# Designing a nanobody against a Xenorhabdus cupin

The target is a cupin from Xenorhabdus: MNRCPFHNHHSADELFFILEGNGTYRFGSNELSIEKGDVVSAPAGGQETAHQIINTGSVPLRYLAISTNVSADVIEYPDSGKFQSVLKQQDGK

The starting nanobody, numbered sequentially along its chain: QVQLQESGGGLVAAGGSLRLSCAASGNISSLDFMGWYRQAPGKERELVASIFRPGVTEYADSVKGRFTISRDNAKNTVYLAMASLKPEDTAVYYCAAFRFSGVPVVGALEDIIDYWGQGTQVTVSS

Predicted structure:
């Protein structure tokens, strides 16, 4: 079973377009039903922008994930309290 | 602010081809979604083809393998190449776009569209 953990980005914005199936979208302290044709987004921010796509349906949940291109980011995982730093290197620097 | 203007519609025989263009009066590279919708008489408007930054595309099942969407950022234009056209492709075709602004959005894709063109008629004769 593949799942993306509940997380937020401090620099990058994210957007998700649901292509097949249905499920639940967690955003901050809220949960929303999602289905084919829906768009949900998570702007950059603290834990209030944390989000997760969960397959609560009976078929595979397929979606596109799109994010802004940032040179550095900090990813936070509120459930574990962990942080992950990401830095995009440029050639020759 | 973006304004969208479609062109390239017209009358074409079944099996023929057309290429629709959607010219934008703004920087389309800042748009997170661009797409083509169509509406036949008496029917609901439906999404036909989608293109996202960074160039990921999706198609309605009814047009897969026949239609191709593309973006040309240098010309501020989105195209829909339509081949093997069928009478059921007859509709008004609309260009649509939105820009993610950092404000959360939730809803059906059609409902969150920021910019719509005026539409261009495509008629496929048998």
């Amino acid at each position: 079973m593949n799942r993306c953990p509940f997380h937020n980005h401090h620099s990058a914005d994210e957007l998700f377009f649901i292509l097949e199936g249905n499920g639940t979208y967690r955003f901050g302290s809220n949960e929303l039903s999602i289905e084919k044709g829906d768009v949900v987004s998570a702007p950059a921010g603290g834990q209030e922008t944390a989000h997760q796509i969960i397959n609560t349906g009976s078929v595979p949940l397929r979606y596109l994930a799109i994010s802004t291109n940032v040179s550095a980011d900090v990813i936070e995982y509120p459930d574990s309290g962990k942080f992950q730093s990401v830095l995009k290197q440029q050639d020759g620097k | 602010q973006v304004q969208l203007q479609e062109s390239g519609g017209g009358l074409v025989a079944a099996g023929g081809s057309l290429r629709l263009s959607c010219a934008a009066s703004g920087n389309i590279s800042s748009l997170d979604f661009m797409g083509w919708y169509r509406q036949a008489p008496g029917k609901e408007r439906e999404l036909v083809a989608s293109i996202f930054r960074p160039g990921v595309t999706e198609y309605a099942d009814s047009v897969k393998g026949r239609f191709t969407i593309s973006r040309d950022n240098a010309k501020n234009t989105v195209y829909l190449a339509m081949a093997s056209l069928k009478p059921e492709d007859t509709a008004v075709y609309y260009c649509a776009a939105f820009r993610f602004s950092g404000v959360p959005v939730v809803g059906a894709l059609e409902d969150i569209i920021d910019y719509w063109g005026q539409g261009t008629q495509v008629t496929v004769s048998s």

All structures and binding effects here are computed predictions, not laboratory measurements.

## Side chains of CDR3 and CDR1

Q: The starting design cannot be placed reliably on the target, so its CDR3 residue Val103 has no known contacts. What would you expect Val103Ala to do to binding?

A: Probably strengthen it, and this mutant becomes the incumbent. The model now finds a pose, with Ala103 just brushing the target's Ser41 and Pro43. A smaller side chain may let the loop settle closer.

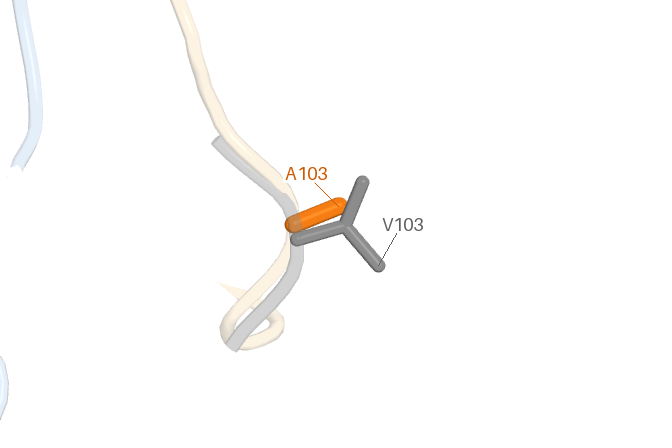
Val103Ala, with the old side chain gray and the new one orange; target residues, blue in these close-ups, are too distant to be drawn here. Throughout, dashed lines are the polar contacts of just the one model drawn; some don't hold up in repeat predictions, and the text doesn't count them.

Q: The binder's Phe33, in CDR1, rests against the target's Phe17. Would Phe33Val bind better or worse than the incumbent?

A: Far worse, by prediction, with no dependable pose. Valine is hydrophobic too, but probably cannot replace the broad contact between aromatic rings.

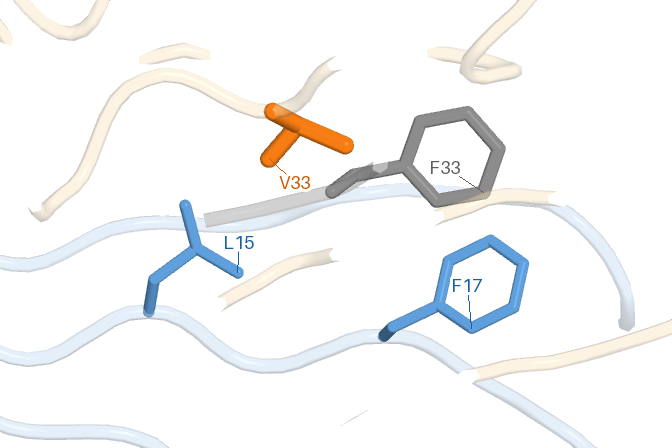
Phe33Val beside the target's Leu15 and Phe17.

Q: The binder's Ala103 only grazes the target's Ser41 and Pro43. Is Ala103Phe predicted to be the better binder?

A: No, it is predicted to be worse, and its placement is uncertain. Alanine beats both valine and phenylalanine here, which suggests there is little room.

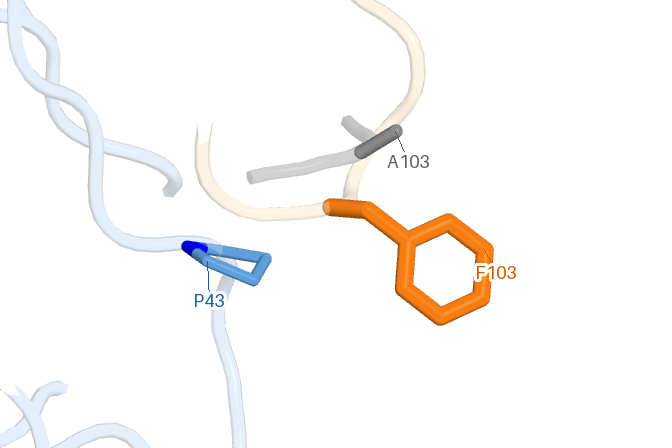
Ala103Phe next to the target's Pro43.

Q: Gly107, in the binder's CDR3, makes a backbone-to-backbone hydrogen bond with the target's Val39. Is there any binding penalty from Gly107Asp?

A: Yes, a large predicted penalty, and no convincing pose emerges. A side chain may crowd the paired backbones, and a charge would be poorly suited to lying beside valine.

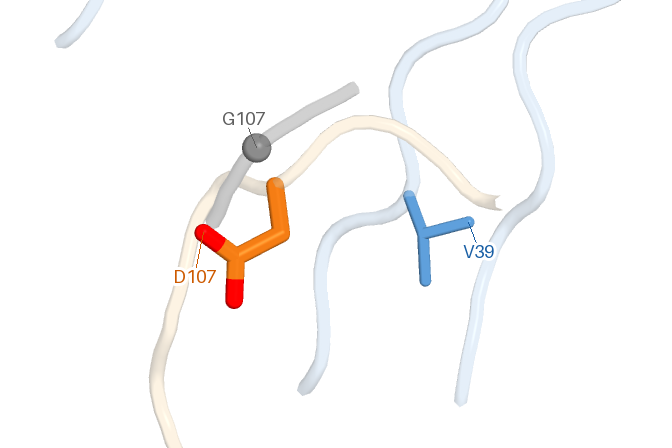
Gly107Asp by the target's Val39.

## CDR1 and CDR2 at the target's strands

Q: The binder's Asp32, in CDR1, lies against the target's Leu15. True or false: with Asp32Ser, the binder is expected to bind less well than the incumbent.

A: True, predicted binding weakens, and the pose becomes unreliable. Serine stays polar but gives up length and charge, either of which might matter.

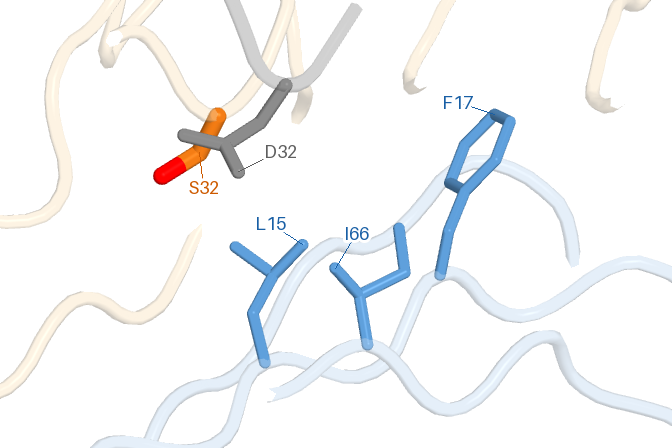
Asp32Ser with the target's Leu15, Phe17 and Ile66.

Q: What would you expect from Asp32Tyr, which sets an aromatic ring where the binder's aspartate meets the target's Leu15?

A: Probably weaker binding. The model cannot settle on an arrangement for this mutant. A ring seems a natural partner for leucine, but a hydrophobic neighbor does not guarantee space for one.

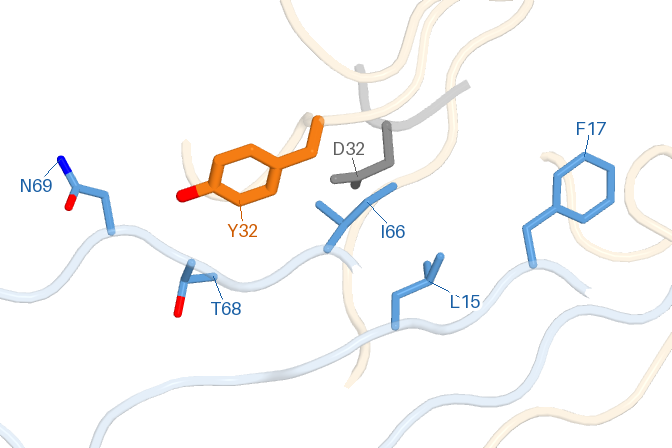
Asp32Tyr among the target's Leu15, Phe17, Ile66, Thr68 and Asn69.

Q: Phe52, in the binder's CDR2, sits against the target's Phe17, Leu19 and Leu64. Would Phe52Leu bind better or worse than the incumbent?

A: Much worse, the model predicts, and it offers no trustworthy pose. A flat ring probably spans this hydrophobic patch in a way that the smaller, branched leucine cannot.

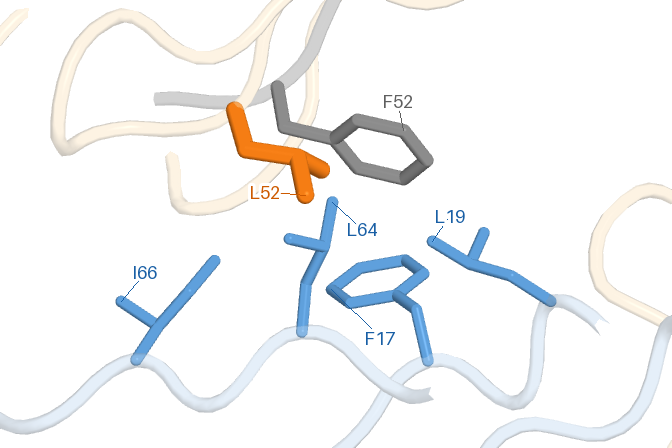
Phe52Leu facing the target's Phe17, Leu19, Leu64 and Ile66.

Q: Back in CDR1, the binder's Phe33 contacts the target's Phe17. Is Phe33Leu predicted to be the better binder?

A: No, it is predicted to be far worse, without a clear binding mode. Leucine is longer than valine yet also falls well short, so the position seems to need the ring's size or shape.

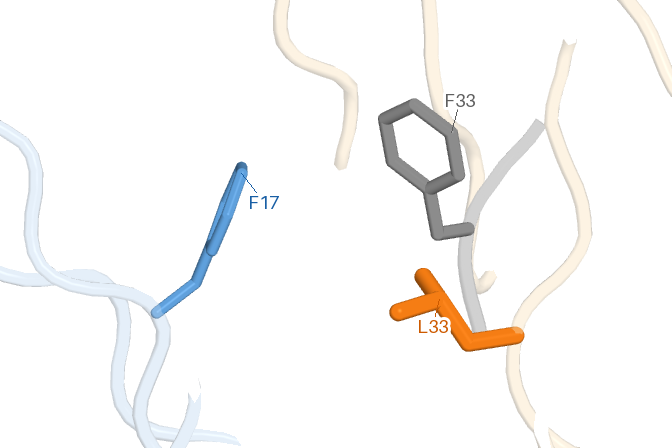
Phe33Leu next to the target's Phe17.

Q: Asp32Glu keeps the negative charge of the binder residue touching the target's Leu15 and adds one carbon. Any binding penalty?

A: Yes, a penalty is predicted, and the pose is again in doubt. Charge alone is apparently not enough, so aspartate's exact reach may matter.

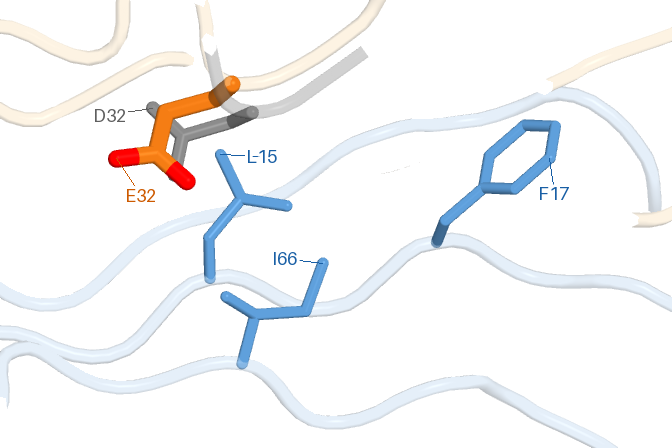
Asp32Glu near the target's Leu15, Phe17 and Ile66.

## Around the target's Gly37, Leu15 and Val39

Q: Ala108, in the binder's CDR3, makes only glancing contact with the target's Gly37 and Asp38. True or false: Ala108Gln is expected to bind less well than the incumbent.

A: True, it is modelled as weaker. Gln108 lies against Gly37 and hydrogen-bonds to Asp38 and the backbone of the target's Lys36, while the binder's Phe52 gains the target's Ile66. However, the binder's Asp32, Phe33 and Phe52 lose the target's Leu15, Phe17 and Leu19, respectively. The new polar contacts seem to shift the binder at the expense of more valuable packing.

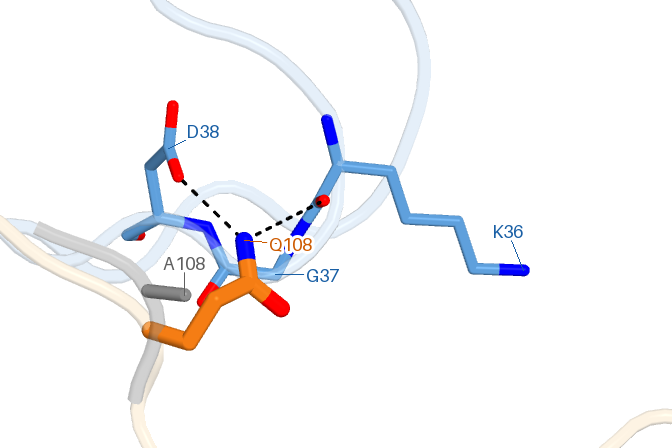
Ala108Gln with the target's Lys36, Gly37 and Asp38.

Q: Asp32Arg reverses the charge of the binder residue beside the target's Leu15. What would you expect it to do to binding?

A: Probably weaken it greatly, and no reliable pose remains. Arginine does worst of the replacements here, perhaps because it changes both size and charge. The Leu15 contact does not explain why aspartate beats them all; it may help shape CDR1.

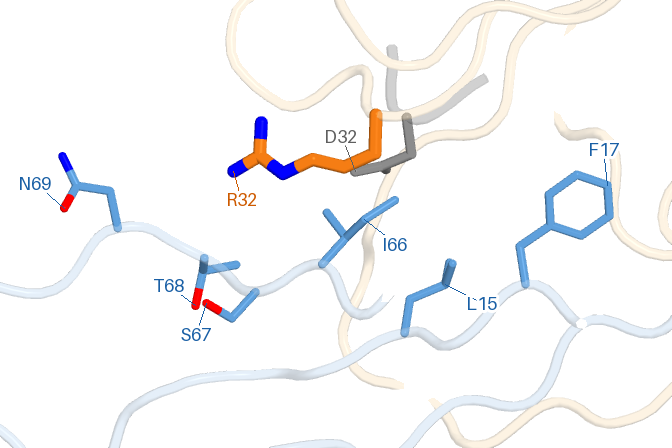
Asp32Arg near the target's Leu15, Phe17 and the stretch from Ile66 to Asn69.

Q: The binder's Gly107 pairs its backbone with the target's Val39. Would Gly107Leu bind better or worse than the incumbent?

A: Worse, in the prediction, and the model cannot place it with confidence. Leucine costs less than aspartate, as might be expected beside valine. That both lose suggests a need for glycine's small size or backbone freedom.

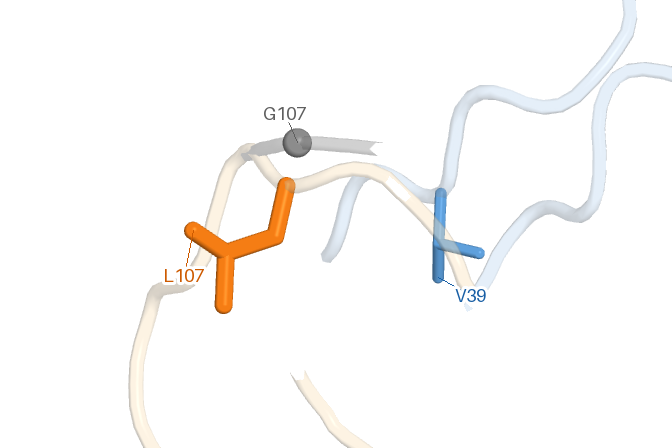
Gly107Leu by the target's Val39.

## CDR3 from position 104 to 109

Q: The binder's Pro104 leans on the target's Pro43. Is Pro104Phe predicted to be the better binder?

A: Yes, it is predicted to be better and becomes the incumbent, carrying Val103Ala along. Phe104 keeps Pro43 and also reaches the target's Phe27. The binder's Ala103 gains a backbone hydrogen bond to the target's Ser41, and its Pro54 and Phe100 pick up the target's Leu64 and Glu14, respectively. The binder's Val105 does slip off the target's Val39. The ring probably covers more hydrophobic surface, and removing proline may also free the backbone to fit better.

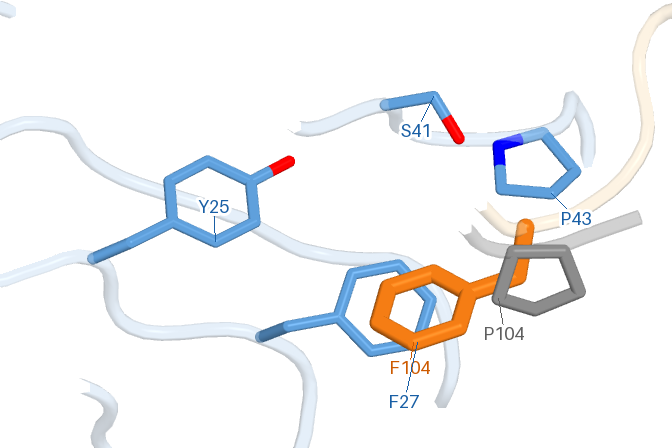
Pro104Phe among the target's Tyr25, Phe27, Ser41 and Pro43.

Q: The binder's Leu109 rests on the target's Val39 and makes a backbone-to-backbone hydrogen bond with its Gly37. Any binding penalty from Leu109His?

A: Yes, a heavy one is predicted. His109 keeps the hydrogen bond but now lies against the target's Phe17 and Gly37 instead of Val39. The binder's Asp32 loses the target's Leu15, and its Pro54 loses the target's Leu64 and Ile66. A polar ring is probably a poor substitute for leucine on this nonpolar surface.

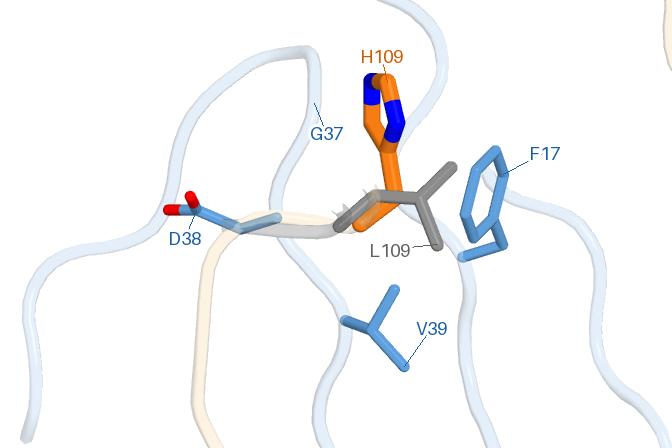
Leu109His with the target's Phe17, Gly37, Asp38 and Val39.

## The CDR2 edge and the length of CDR3

Q: Glu58, in the binder's CDR2, touches the target's Leu19 and forms a salt bridge with its Arg62. True or false: Glu58Trp is expected to bind less well than the incumbent.

A: True, predicted binding is far weaker. Trp58 contacts Leu19 and the target's Lys36, but the salt bridge is gone, and the binder's Pro54 leaves the target's Leu64. The added bulk apparently cannot make up for the charge pair.

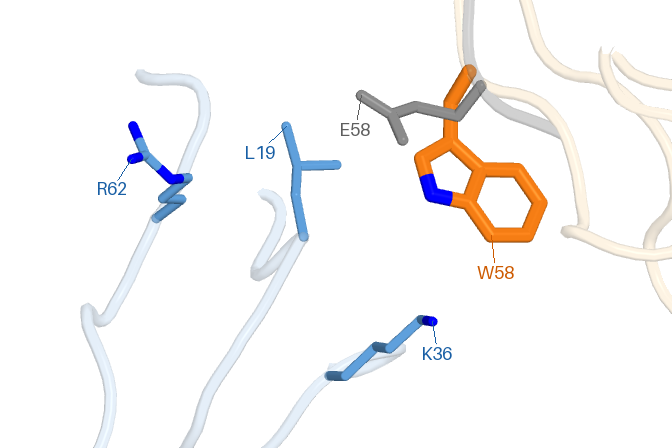
Glu58Trp near the target's Leu19, Lys36 and Arg62.

Q: The binder's Val106, in CDR3, nestles against the target's Leu32 and Val40. What would you expect Val106Phe to do to binding?

A: Probably strengthen it, and the change joins Val103Ala+Pro104Phe in the new incumbent. Phe106 touches the same residues, and the binder's Val105 regains the target's Val39. The larger side chain likely fills this hydrophobic site more fully.

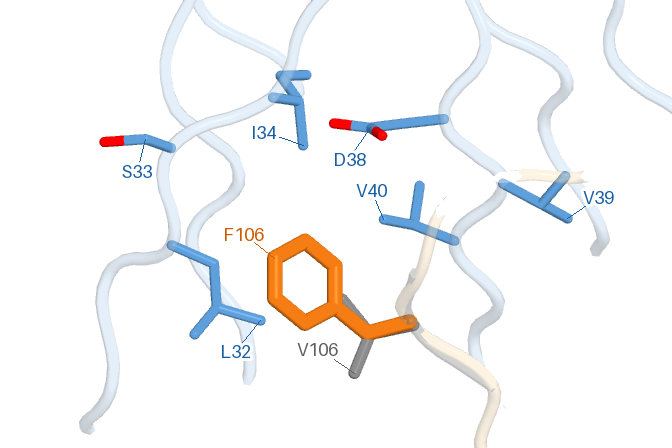
Val106Phe with the target's Leu32, Ile34, Val39 and Val40.

Q: Phe100, in the binder's CDR3, lies across the target's Asp13, Glu14, Leu15 and Ser41. Would Phe100Glu bind better or worse than the incumbent?

A: Far worse, according to the model. Glu100 loses that packing and puts a negative charge near Asp13, which probably repels it. The binder's Phe52, Phe106 and Leu109 gain the target's Ile66, Asp38 and Phe17, respectively, while its Asp32, Phe52 and Phe104 lose the target's Leu15, Leu19 and Pro43. The whole interface seems to shift.

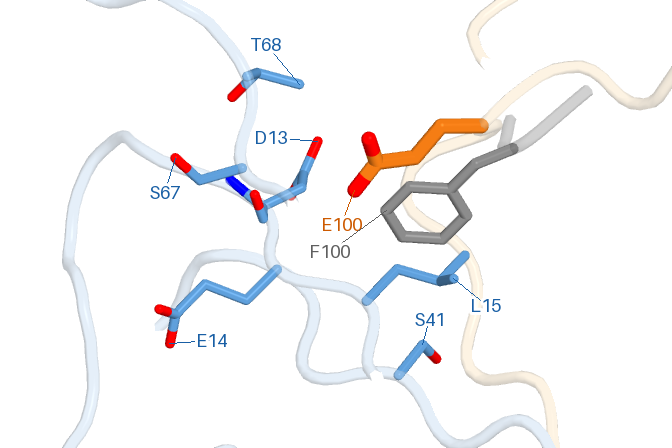
Phe100Glu beside the target's Asp13, Glu14, Leu15 and Ser41.

Q: The binder's Gly102 skims the target's Asp13 and Pro43. Is Gly102Val predicted to be the better binder?

A: No, it is predicted to be worse. Val102 makes the same faint contacts, so they do not explain the result. The binder's Phe52 gains the target's Ile66, and its Phe104 gains the target's Leu32 and Ser41. However, the binder's Asp32, Phe33 and Phe52 lose the target's Leu15, Phe17 and Leu19, respectively. Valine may stiffen the loop and tilt the binder.

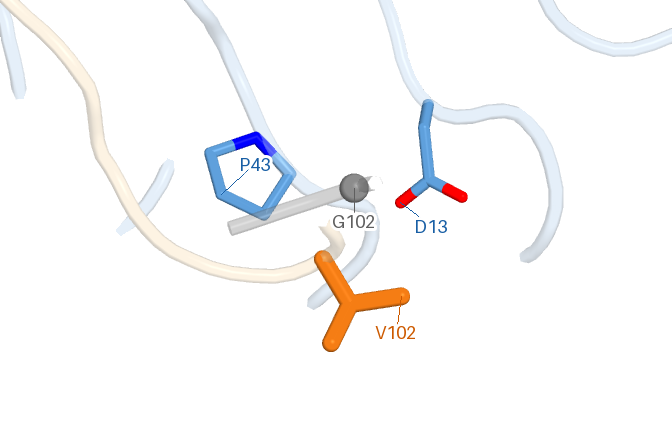
Gly102Val near the target's Asp13 and Pro43.

## What this target wants from a binder

The best design is Val103Ala+Pro104Phe+Val106Phe. It is predicted to bind far better than the start, though its modelled interface is only moderately confident.

Its sequence is: QVQLQESGGGLVAAGGSLRLSCAASGNISSLDFMGWYRQAPGKERELVASIFRPGVTEYADSVKGRFTISRDNAKNTVYLAMASLKPEDTAVYYCAAFRFSGAFVFGALEDIIDYWGQGTQVTVSS

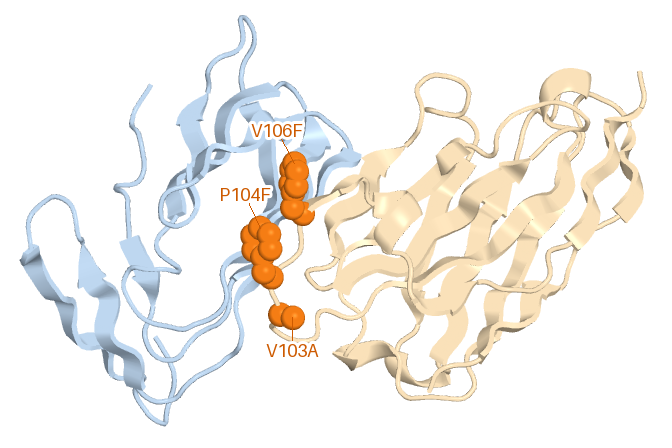
The final complex, with the target pale blue, the binder pale orange and the side chains that differ from the start as orange spheres.

The predictions favor aromatic cover for the target's hydrophobic strands around Leu15, Phe17, Leu19 and Leu64. The binder's Phe33, Phe52 and Phe100 supply it, along with Phe98, which was not varied. Beside them, the model prefers Asp32 in CDR1 and Glu58 in CDR2, the latter paired with the target's Arg62.

They also favor a CDR3 that runs along the target's strand from Gly37 to Ser41, making backbone hydrogen bonds through Ala103, Val105, Gly107 and Leu109. Binder positions 102, 103, 107 and 108 do best small. Phenylalanine suits position 104, against the target's Phe27 and Pro43, and position 106, against its Leu32 and Val40. Leucine suits position 109, over the target's Val39.

The predictions argue against trading the rings at binder positions 33 and 52 for aliphatic side chains, enlarging the small CDR3 residues, giving up the salt bridge, or placing an acid near the target's Asp13. New hydrogen bonds are not expected to help if they cost the hydrophobic packing of CDR1 and CDR2.